Designing a minibinder against a PPOX class probable F420-dependent enzyme

The target was a PPOX class probable F420-dependent enzyme from Actinomycetota.

Target sequence: MSLPDGFESWISAHHQAVLATSRSDGTPQTSNISFAWFDGAAHVSVTADRAKTRNLQRFPRAVLHVLGDTFWQYAAVTSAASTSPVSEQPGDEAGRALLRVYETIRGEAHPDPDEFFAAMVTDRRLVVSLVAESVTGSGLPWQ

Starting binder sequence: MSDFQRIREAVKEAEELFRKVYGDADLDDYQPIFDNWEAFSTGEMTAEELLEYIENEIEYLKSQ

This is the structural model for those sequences.
Amino acid sequence: MSLPDGFESWISAHHQAVLATSRSDGTPQTSNISFAWFDGAAHVSVTADRAKTRNLQRFPRAVLHVLGDTFWQYAAVTSAASTSPVSEQPGDEAGRALLRVYETIRGEAHPDPDEFFAAMVTDRRLVVSLVAESVTGSGLPWQ
Amino acid sequence: MSDFQRIREAVKEAEELFRKVYGDADLDDYQPIFDNWEAFSTGEMTAEELLEYIENEIEYLKSQ
């Protein structure tokens, strides 16, 4: 799918959004989330047994609603979701992806990567990756 | 004790209190603590900021 010119530059400067997933009865479930944009997707660190994770495993589509500087500036990003395996060993592929999410949001390296990797295993964390399929919104620089 | 351990213990206390007040409700529907737990794990929030927030939520839950 083709995304608007300027979208990737804009969204990569953002790290906060509302994520809307679908409950089994079709009712939206929303969460405030932190995300890192890279490799054509928004990546979200989550605990494996949260509602947003279960909803996306059942129905892998979501909307990421990203506010700009005002209430009147926003992007609603319709996306296809995938979930990584839970991090099971320190430094595994999921753990390294989780570290990349952390460091992208923070803008700096984690001060103790070994402790980070151990915590990801203990907390049973994984990455949800949201590949943007279309964007709608208002007040955005490509409009 | 590491910052992850400190936060994990505080979240456990908050979850137990949440269960006493709200029963089997999904923790994602009680977002003030658990969204902020996510924010720490992704680097948006420091451990000190999150612990202060969780302690306030624990006091709120105890008052219910």
């Amino acid at each position: 799918m083709s995304l608007p010119d300027g979208f990737e530059s804009w969204i990569s400067a953002h790290h906060q959004a509302v994520l809307a997933t679908s409950r089994s009865d079709g009712t939206p479930q929303t969460s405030n989330i932190s995300f890192a944009w890279f490799d054509g997707a928004a990546h979200v660190s989550v605990t494996a047994d949260r509602a947003k994770t279960r909803n996306l495993q059942r129905f892998p589509r979501a909307v990421l609603h990203v506010l700009g500087d005002t209430f009147w500036q926003y992007a609603a990003v319709t996306s296809a979701a995938s979930t990584s395996p839970v991090s099971e060993q320190p430094g595994d592929e999921a753990g390294r992806a989780l570290l990349r999410v952390y460091e992208t949001i923070r803008g700096e390296a984690h001060p103790d990567p070994d402790e980070f990797f151990a915590a990801m295993v203990t907390d049973r964390r994984l990455v949800v990756s949201l590949v943007a399929e279309s964007v709608t919104g208002s007040g955005l620089p490509w409009q | 004790m590491s910052d992850f351990q400190r936060i994990r213990e505080a979240v456990k206390e908050a979850e137990e209190l949440f269960r006493k007040v709200y029963g089997d409700a999904d923790l994602d529907d009680y977002q003030p603590i658990f969204d902020n737990w996510e924010a720490f794990s992704t680097g948006e929030m420091t451990a000190e900021e999150l612990l202060e927030y969780i302690e306030n939520e624990i006091e709120y839950l105890k008052s219910q």

All structures and binding effects described here were computed, and none was measured in an experiment.

1. The first mutant made the changes Asp28→Leu/Thr42→Phe, in a loop and in helix 2 of the starting binder. That template had no reliable placement on the target, so neither residue had assignable contacts. The pair was predicted to be harmful. The mutant could not be placed either, leaving the loss unexplained.

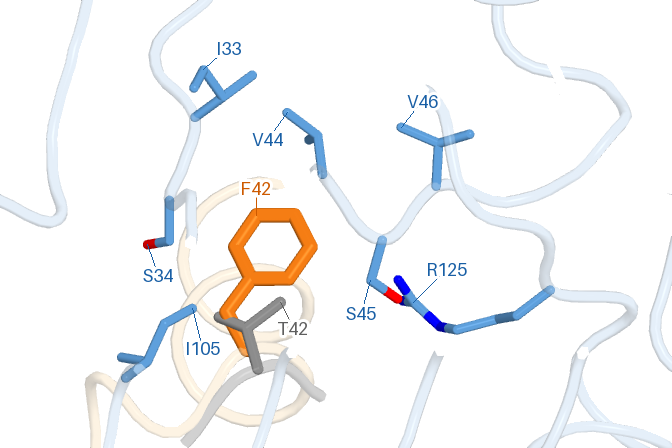
Thr42→Phe near target Ser34, Ile105 and Arg125, with the old side chain in gray, the new one in orange and the target's residues in blue. Only one of the repeated predictions is pictured each time, with dashes for its possible hydrogen bonds; the description keeps to bonds found in a majority of the models.

2. Arg8→Thr/Asp26→Glu/Thr46→Arg altered helix 1 and two loop positions, all without known partners. This mutant scored below the template. Its binding geometry remained uncertain, and the loss could not be traced to any one change.

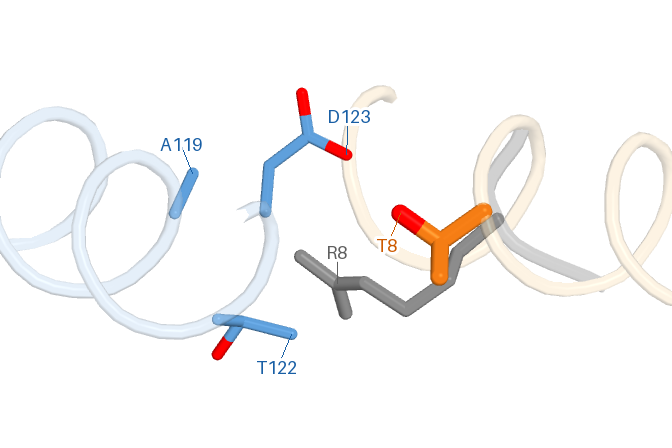
Arg8→Thr with target Ala119, Thr122 and Asp123.

3. Asp28→Tyr replaced the loop carboxylate, its contacts still undefined, with an aromatic ring. Predicted affinity hardly moved. No dependable model of the complex emerged, and the starting sequence remained the template.

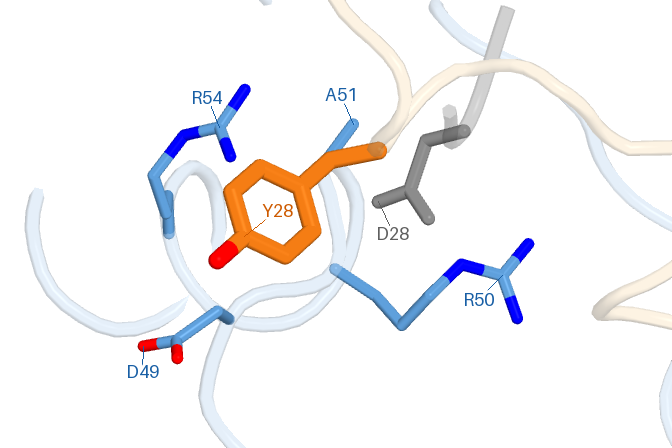
Asp28→Tyr near target Arg50, Ala51 and Arg54, with the old binder superposed on the new pose.

4. Phe4→Trp/Asp28→Trp/Gly43→Tyr put larger aromatics into helix 1 and two loops, at sites whose contacts were likewise unknown. The result was a predicted loss. The extra aromatic surface did not settle the binder into a trustworthy orientation, so there was no interface to interpret.

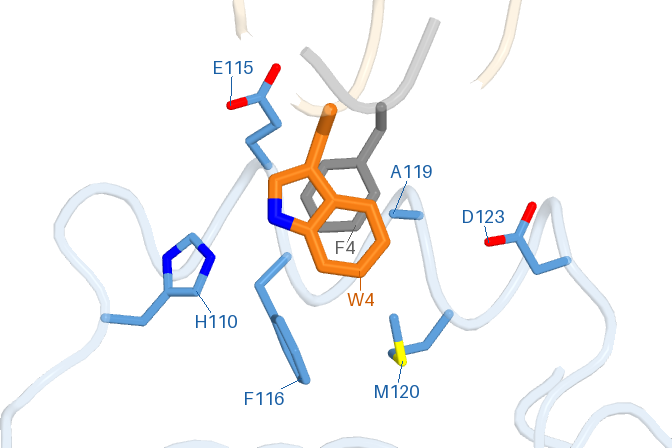
Phe4→Trp with target His110, Glu115, Phe116 and Ala119.

5. Ser41→Ala removed a hydroxyl with no assignable partner from helix 2. Predicted affinity rose, and this mutant became the template. The binder could now be placed, with Ala41 just grazing target Tyr102. So slight a contact hardly explained the gain; alanine favors helices more than serine does and may have steadied helix 2.

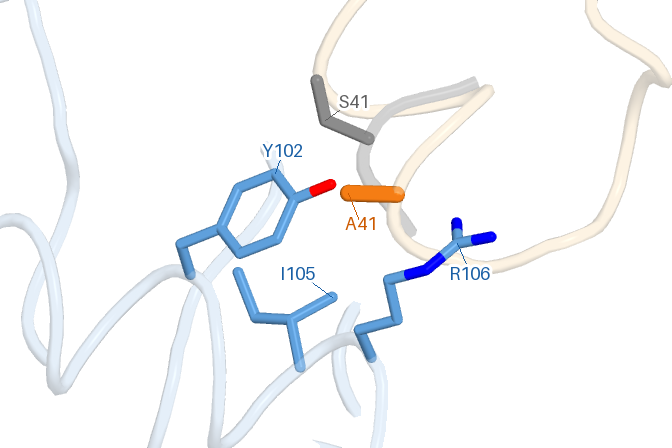
Ser41→Ala in an overlay of the two binders, near target Tyr102, Ile105 and Arg106.

6. Leu27→Lys put a positive charge at a loop position that had only brushed target Arg50. The change was predicted to be harmless but no improvement, and it was not kept. Lys27 formed a salt bridge with target Asp49. Such pairs often barely repay the cost of stripping water from both charges, which may have been the case here.

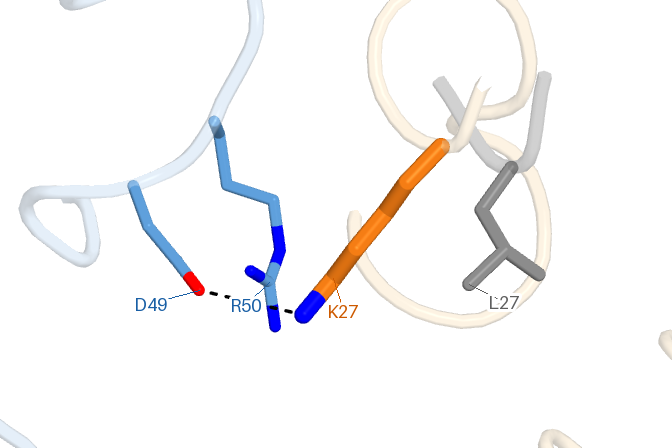
Leu27→Lys in an overlay of the two binders, beside target Asp49 and Arg50.

7. Phe34→Tyr added a hydroxyl to a helix 2 ring in marginal contact with target Arg50. The mutant scored level with the template, which stayed in place. Tyr34 lay against Arg50 and hydrogen-bonded to it, while binder Ser2 lost its hydrogen bond to target Glu115, so the effects may have canceled.

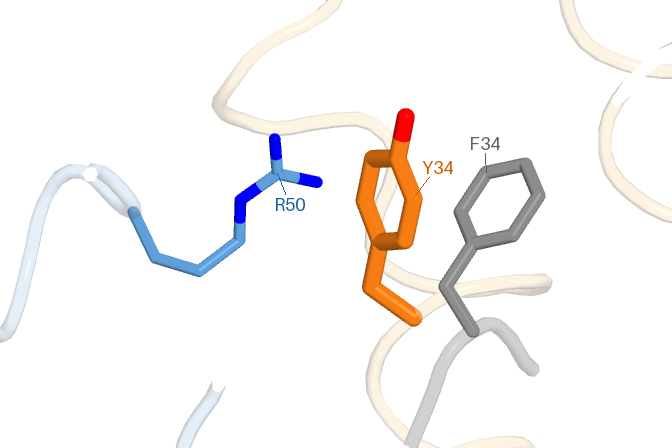
Phe34→Tyr beside target Arg50.

8. Asp26→Gln neutralized a loop residue that lightly touched target Ala51. The predicted effect was neutral, and the change was dropped. Gln26 found no lasting partner, although binder Glu38 gained a hydrogen bond to the backbone of target Thr47. Position 26 apparently contributed little in this template.

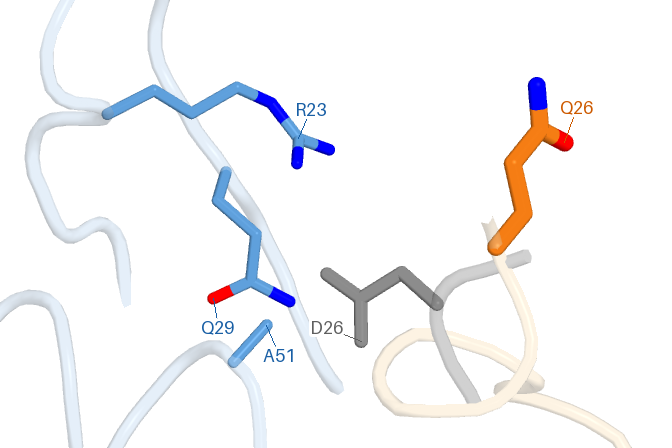
Asp26→Gln with target Arg23, Gln29 and Ala51.

9. Glu38→Asp/Glu44→Lys shortened a helix 2 acid that was salt-bridged to target Arg125 and reversed the charge of a loop residue hydrogen-bonded to target Gln16. The predicted gain was large, and both changes entered the template. Asp38 bridged target Arg50 as well as Arg125 and rested against Ser45, while Lys44 lay along target Gln16 and Ile105. Binder Gln31 gained a hydrogen bond to Arg50, and binder Trp37 settled onto target Thr47 and Asp123. Binder Ser2 and Asp28 lost their contacts with target Glu115 and Ala51, respectively. The shorter acid plausibly fitted better between the two arginines, but neither change was tested alone.

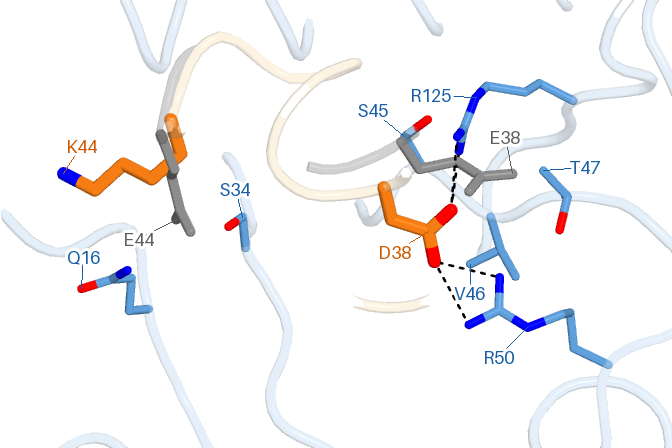
Glu38→Asp/Glu44→Lys in an overlay of the two binders, with target Gln16, Ser45, Arg50 and Arg125.

10. Phe4→Tyr/Trp37→Lys changed two aromatics. Phe4, in helix 1, sat against target His110, Glu115, Phe116 and Ala119; Trp37, in helix 2, covered target Thr47 and Asp123 and made a backbone hydrogen bond to Arg125. Predicted affinity fell sharply. Tyr4 hydrogen-bonded to His110 but left Phe116, and Lys37 gave up the tryptophan's packing while bringing a positive charge near Arg125. Repulsion and lost packing probably outweighed the new contacts made by binder Asp28 and Asp35, though each change's share was unclear.

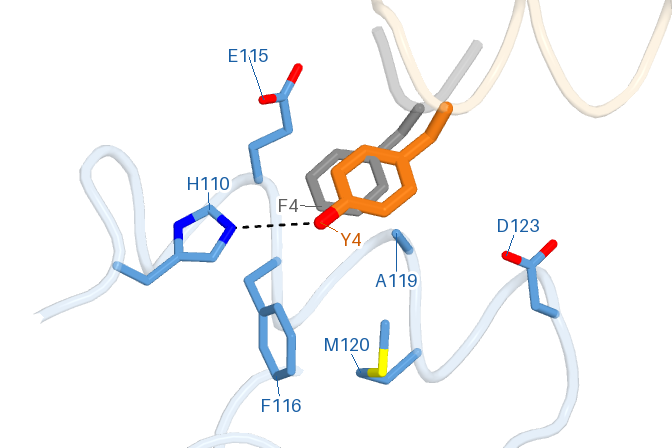
Phe4→Tyr with target His110, Glu115, Phe116 and Ala119.

11. Asp28→Gly/Asp38→Gly removed the loop acid paired with target Arg54 and the helix 2 acid held by target Ser45, Arg50 and Arg125. This was predicted to destabilize the complex severely. The binder shifted, with Gly28 only skimming target Ser31 and Arg50 and Gly38 making no persistent contact. Binder Gln31 and Phe34 also lost their hold on Arg50. The missing salt bridges were a likely cause, perhaps compounded by glycine's flexibility.

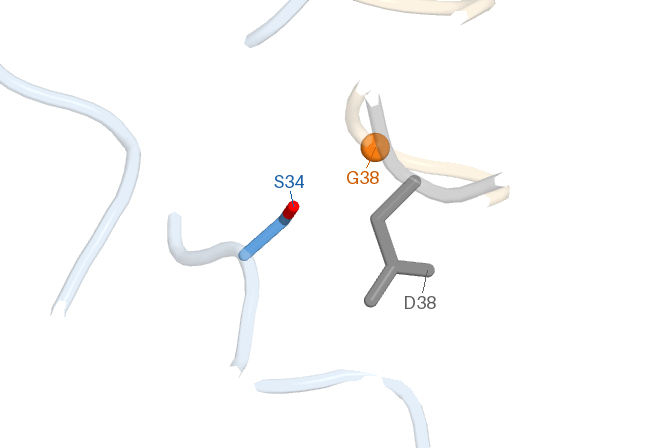
Asp38→Gly in an overlay of the two binders, with target Ser34.

12. Asp35→His/Thr42→Ile altered helix 2, where Asp35 formed salt bridges with target Arg50 and Lys52 and Thr42 nestled against target Ser34, Val101 and Ile105. The mutant scored far below the template. Ile42 kept the same neighbors, whereas His35 traded the salt bridges for contacts with target Asn32 and Ile33. Hydrogen bonds from binder Gln31 and Trp37 to the target also disappeared. Losing the acid seemed the likelier problem, despite new salt bridges from binder Asp26 and Asp28, but the two changes were not separated.

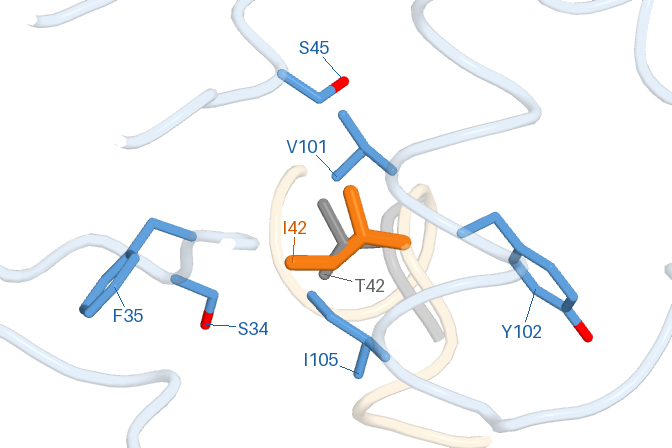
Thr42→Ile with target Ser34, Val101, Tyr102 and Ile105.

13. In Gln31→Phe/Asp38→Leu/Lys44→Asp, the changes fell on the loop glutamine hydrogen-bonded to target Arg50, the acid bridging Arg50 and Arg125, and the lysine lying on target Gln16 and Ile105. A large predicted loss followed. In the displaced binder, Phe31 had no stable partner, Leu38 leaned on target Tyr102, and Asp44 scarcely reached Gln16. Leucine cannot balance the arginines' charge, a plausible reason for the loss, although the other changes may have contributed.

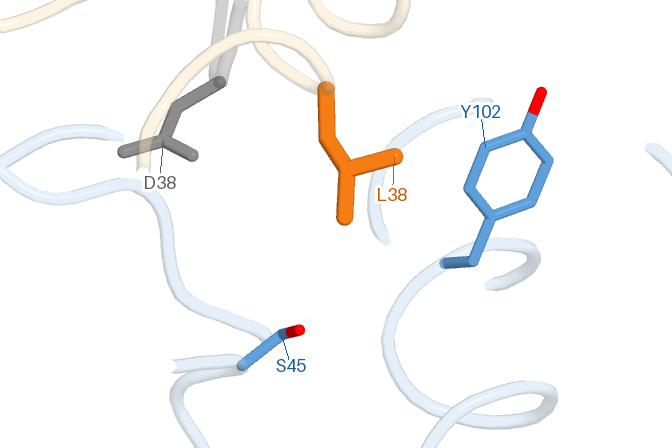
Asp38→Leu in an overlay of the two binders, near target Ser45 and Tyr102.

14. Thr42→Phe, this time alone, enlarged the helix 2 residue tucked against target Ser34, Val101 and Ile105. It was predicted to be very harmful. The ring kept Ile105 but otherwise met target His15 and Gln16, and the binder moved. Its Arg8, Gln31 and Trp37 lost their contacts with target Thr122, Arg50 and Thr47, respectively. Phenylalanine was probably too bulky for the threonine's site, and new contacts near the binder's N terminus did not compensate.

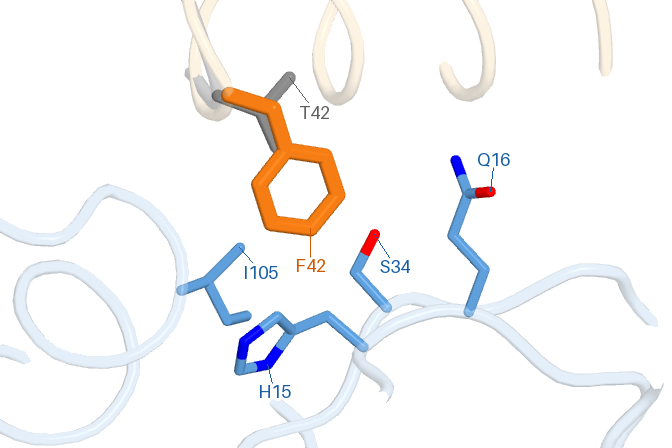
Thr42→Phe in an overlay of the two binders, with target His15, Gln16, Ser34 and Ile105.

15. Glu16→Arg/Gln31→Ile/Lys44→Glu reversed a helix 1 charge with no regular target contact, replaced the glutamine bonded to target Arg50, and restored the original residue where lysine lay on target Gln16 and Ile105. The combination was predicted to be helpful and became the template. Neither Arg16 nor Ile31 engaged the target consistently, but Glu44 hydrogen-bonded to target Gln16 and Ser34 while staying against Ile105. Binder Asp26 gained a salt bridge to target Arg54, and binder Asp28 engaged Arg50 and the backbone of target Ala51, though binder Thr42 left target Val101. These added polar contacts may explain the gain, which could not be assigned to one change.

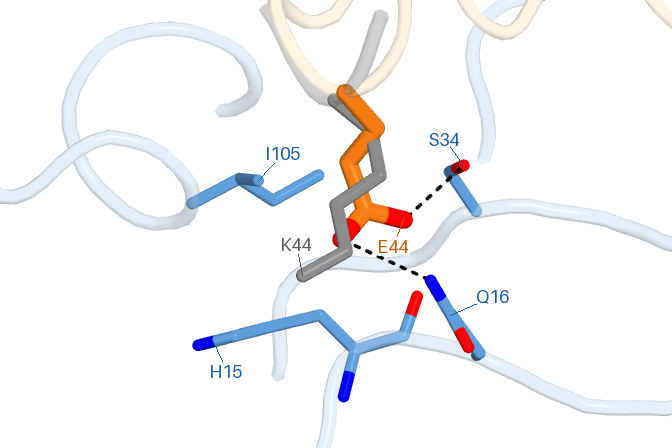
Lys44→Glu with target His15, Gln16, Ser34 and Ile105.

16. Asp29→Glu lengthened a loop acid that formed a salt bridge with target Arg23. Predicted affinity was essentially unchanged, and the template kept its aspartate. Glu29 made the same bridge, suggesting that this site could accommodate either length.

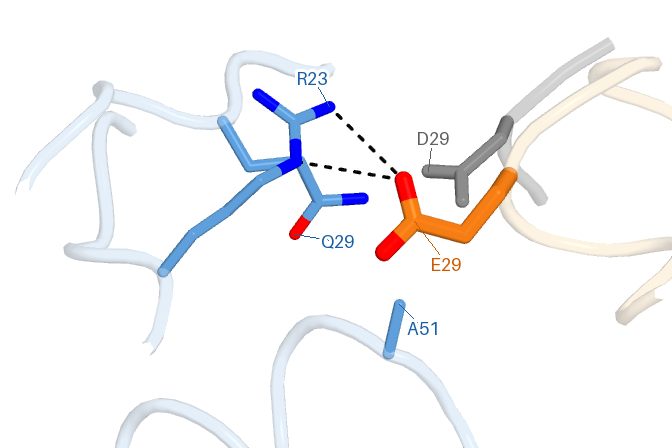
Asp29→Glu with target Arg23, Gln29 and Ala51.

17. Asp38→Val put a nonpolar side chain of similar size in place of the helix 2 acid, which touched target Ser45, hydrogen-bonded to the Thr47 backbone and bridged Arg50 and Arg125. Predicted affinity fell steeply. Val38 made only glancing contacts with target Ser45, Tyr102, Met120 and Arg125. The binder shifted, and its Asp26, Phe34 and Trp37 parted from target Arg54, Arg50 and Thr47, respectively. This single change suggested that the carboxylate anchored the interface, consistent with the glycine and leucine mutants, although valine is also a modest helix former.

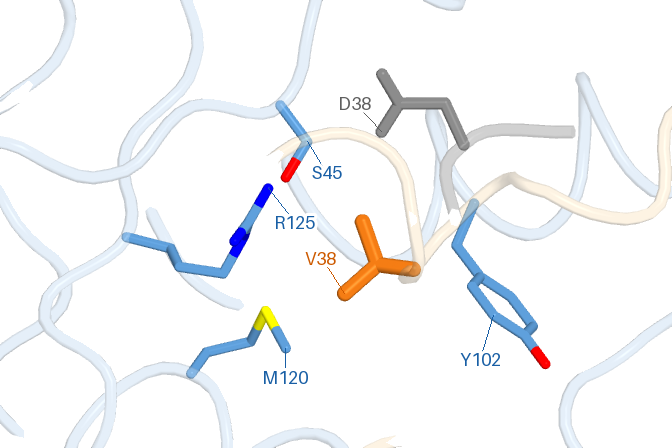
Asp38→Val in an overlay of the two binders, with target Ser45, Tyr102, Met120 and Arg125.

The best design was mutant 15, which differed from the start by Glu16→Arg/Gln31→Ile/Glu38→Asp/Ser41→Ala. It scored far above the starting binder, and its interface was modeled with confidence.

Final binder sequence: MSDFQRIREAVKEAERLFRKVYGDADLDDYIPIFDNWDAFATGEMTAEELLEYIENEIEYLKSQ

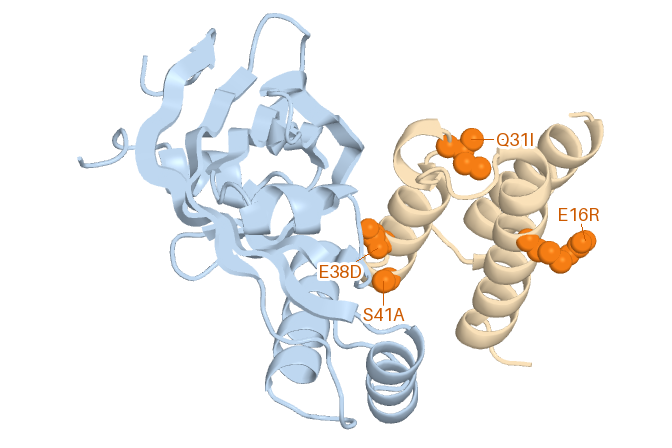
The final complex, with the target in pale blue, the binder in pale orange and the side chains that differ from the start as orange spheres.

The predictions favored a binder that presented acids to this target's basic residues. The best-supported requirement was aspartate at binder position 38, between target Arg50 and Arg125. Around it, binder Asp35 paired with target Arg50 and Lys52, while the binder's loop acids Asp26, Asp28 and Asp29 met target Arg54, Arg50 and Arg23, respectively. Glutamate served about as well at position 29. Binder Glu44 supplied hydrogen bonds to target Gln16 and Ser34, although lysine there also appeared in an improved mutant.

For packing, the favored binder had Phe4 against target Glu115, Phe116 and Ala119, Phe34 or an equally tolerated tyrosine near target Arg50, and Trp37 over target Thr47 and Asp123, with binder Arg8 salt-bridged to that aspartate. The end of helix 2 did best with compact side chains: alanine at 41 against target Arg125 and threonine at 42 against target Ser34 and Ile105. The predictions argued most directly against removing the acid at 38 or placing a bulky ring at 42. Less directly, from combined changes, they argued against losing the acid at 35 or replacing Trp37 with a positive charge beside target Arg125.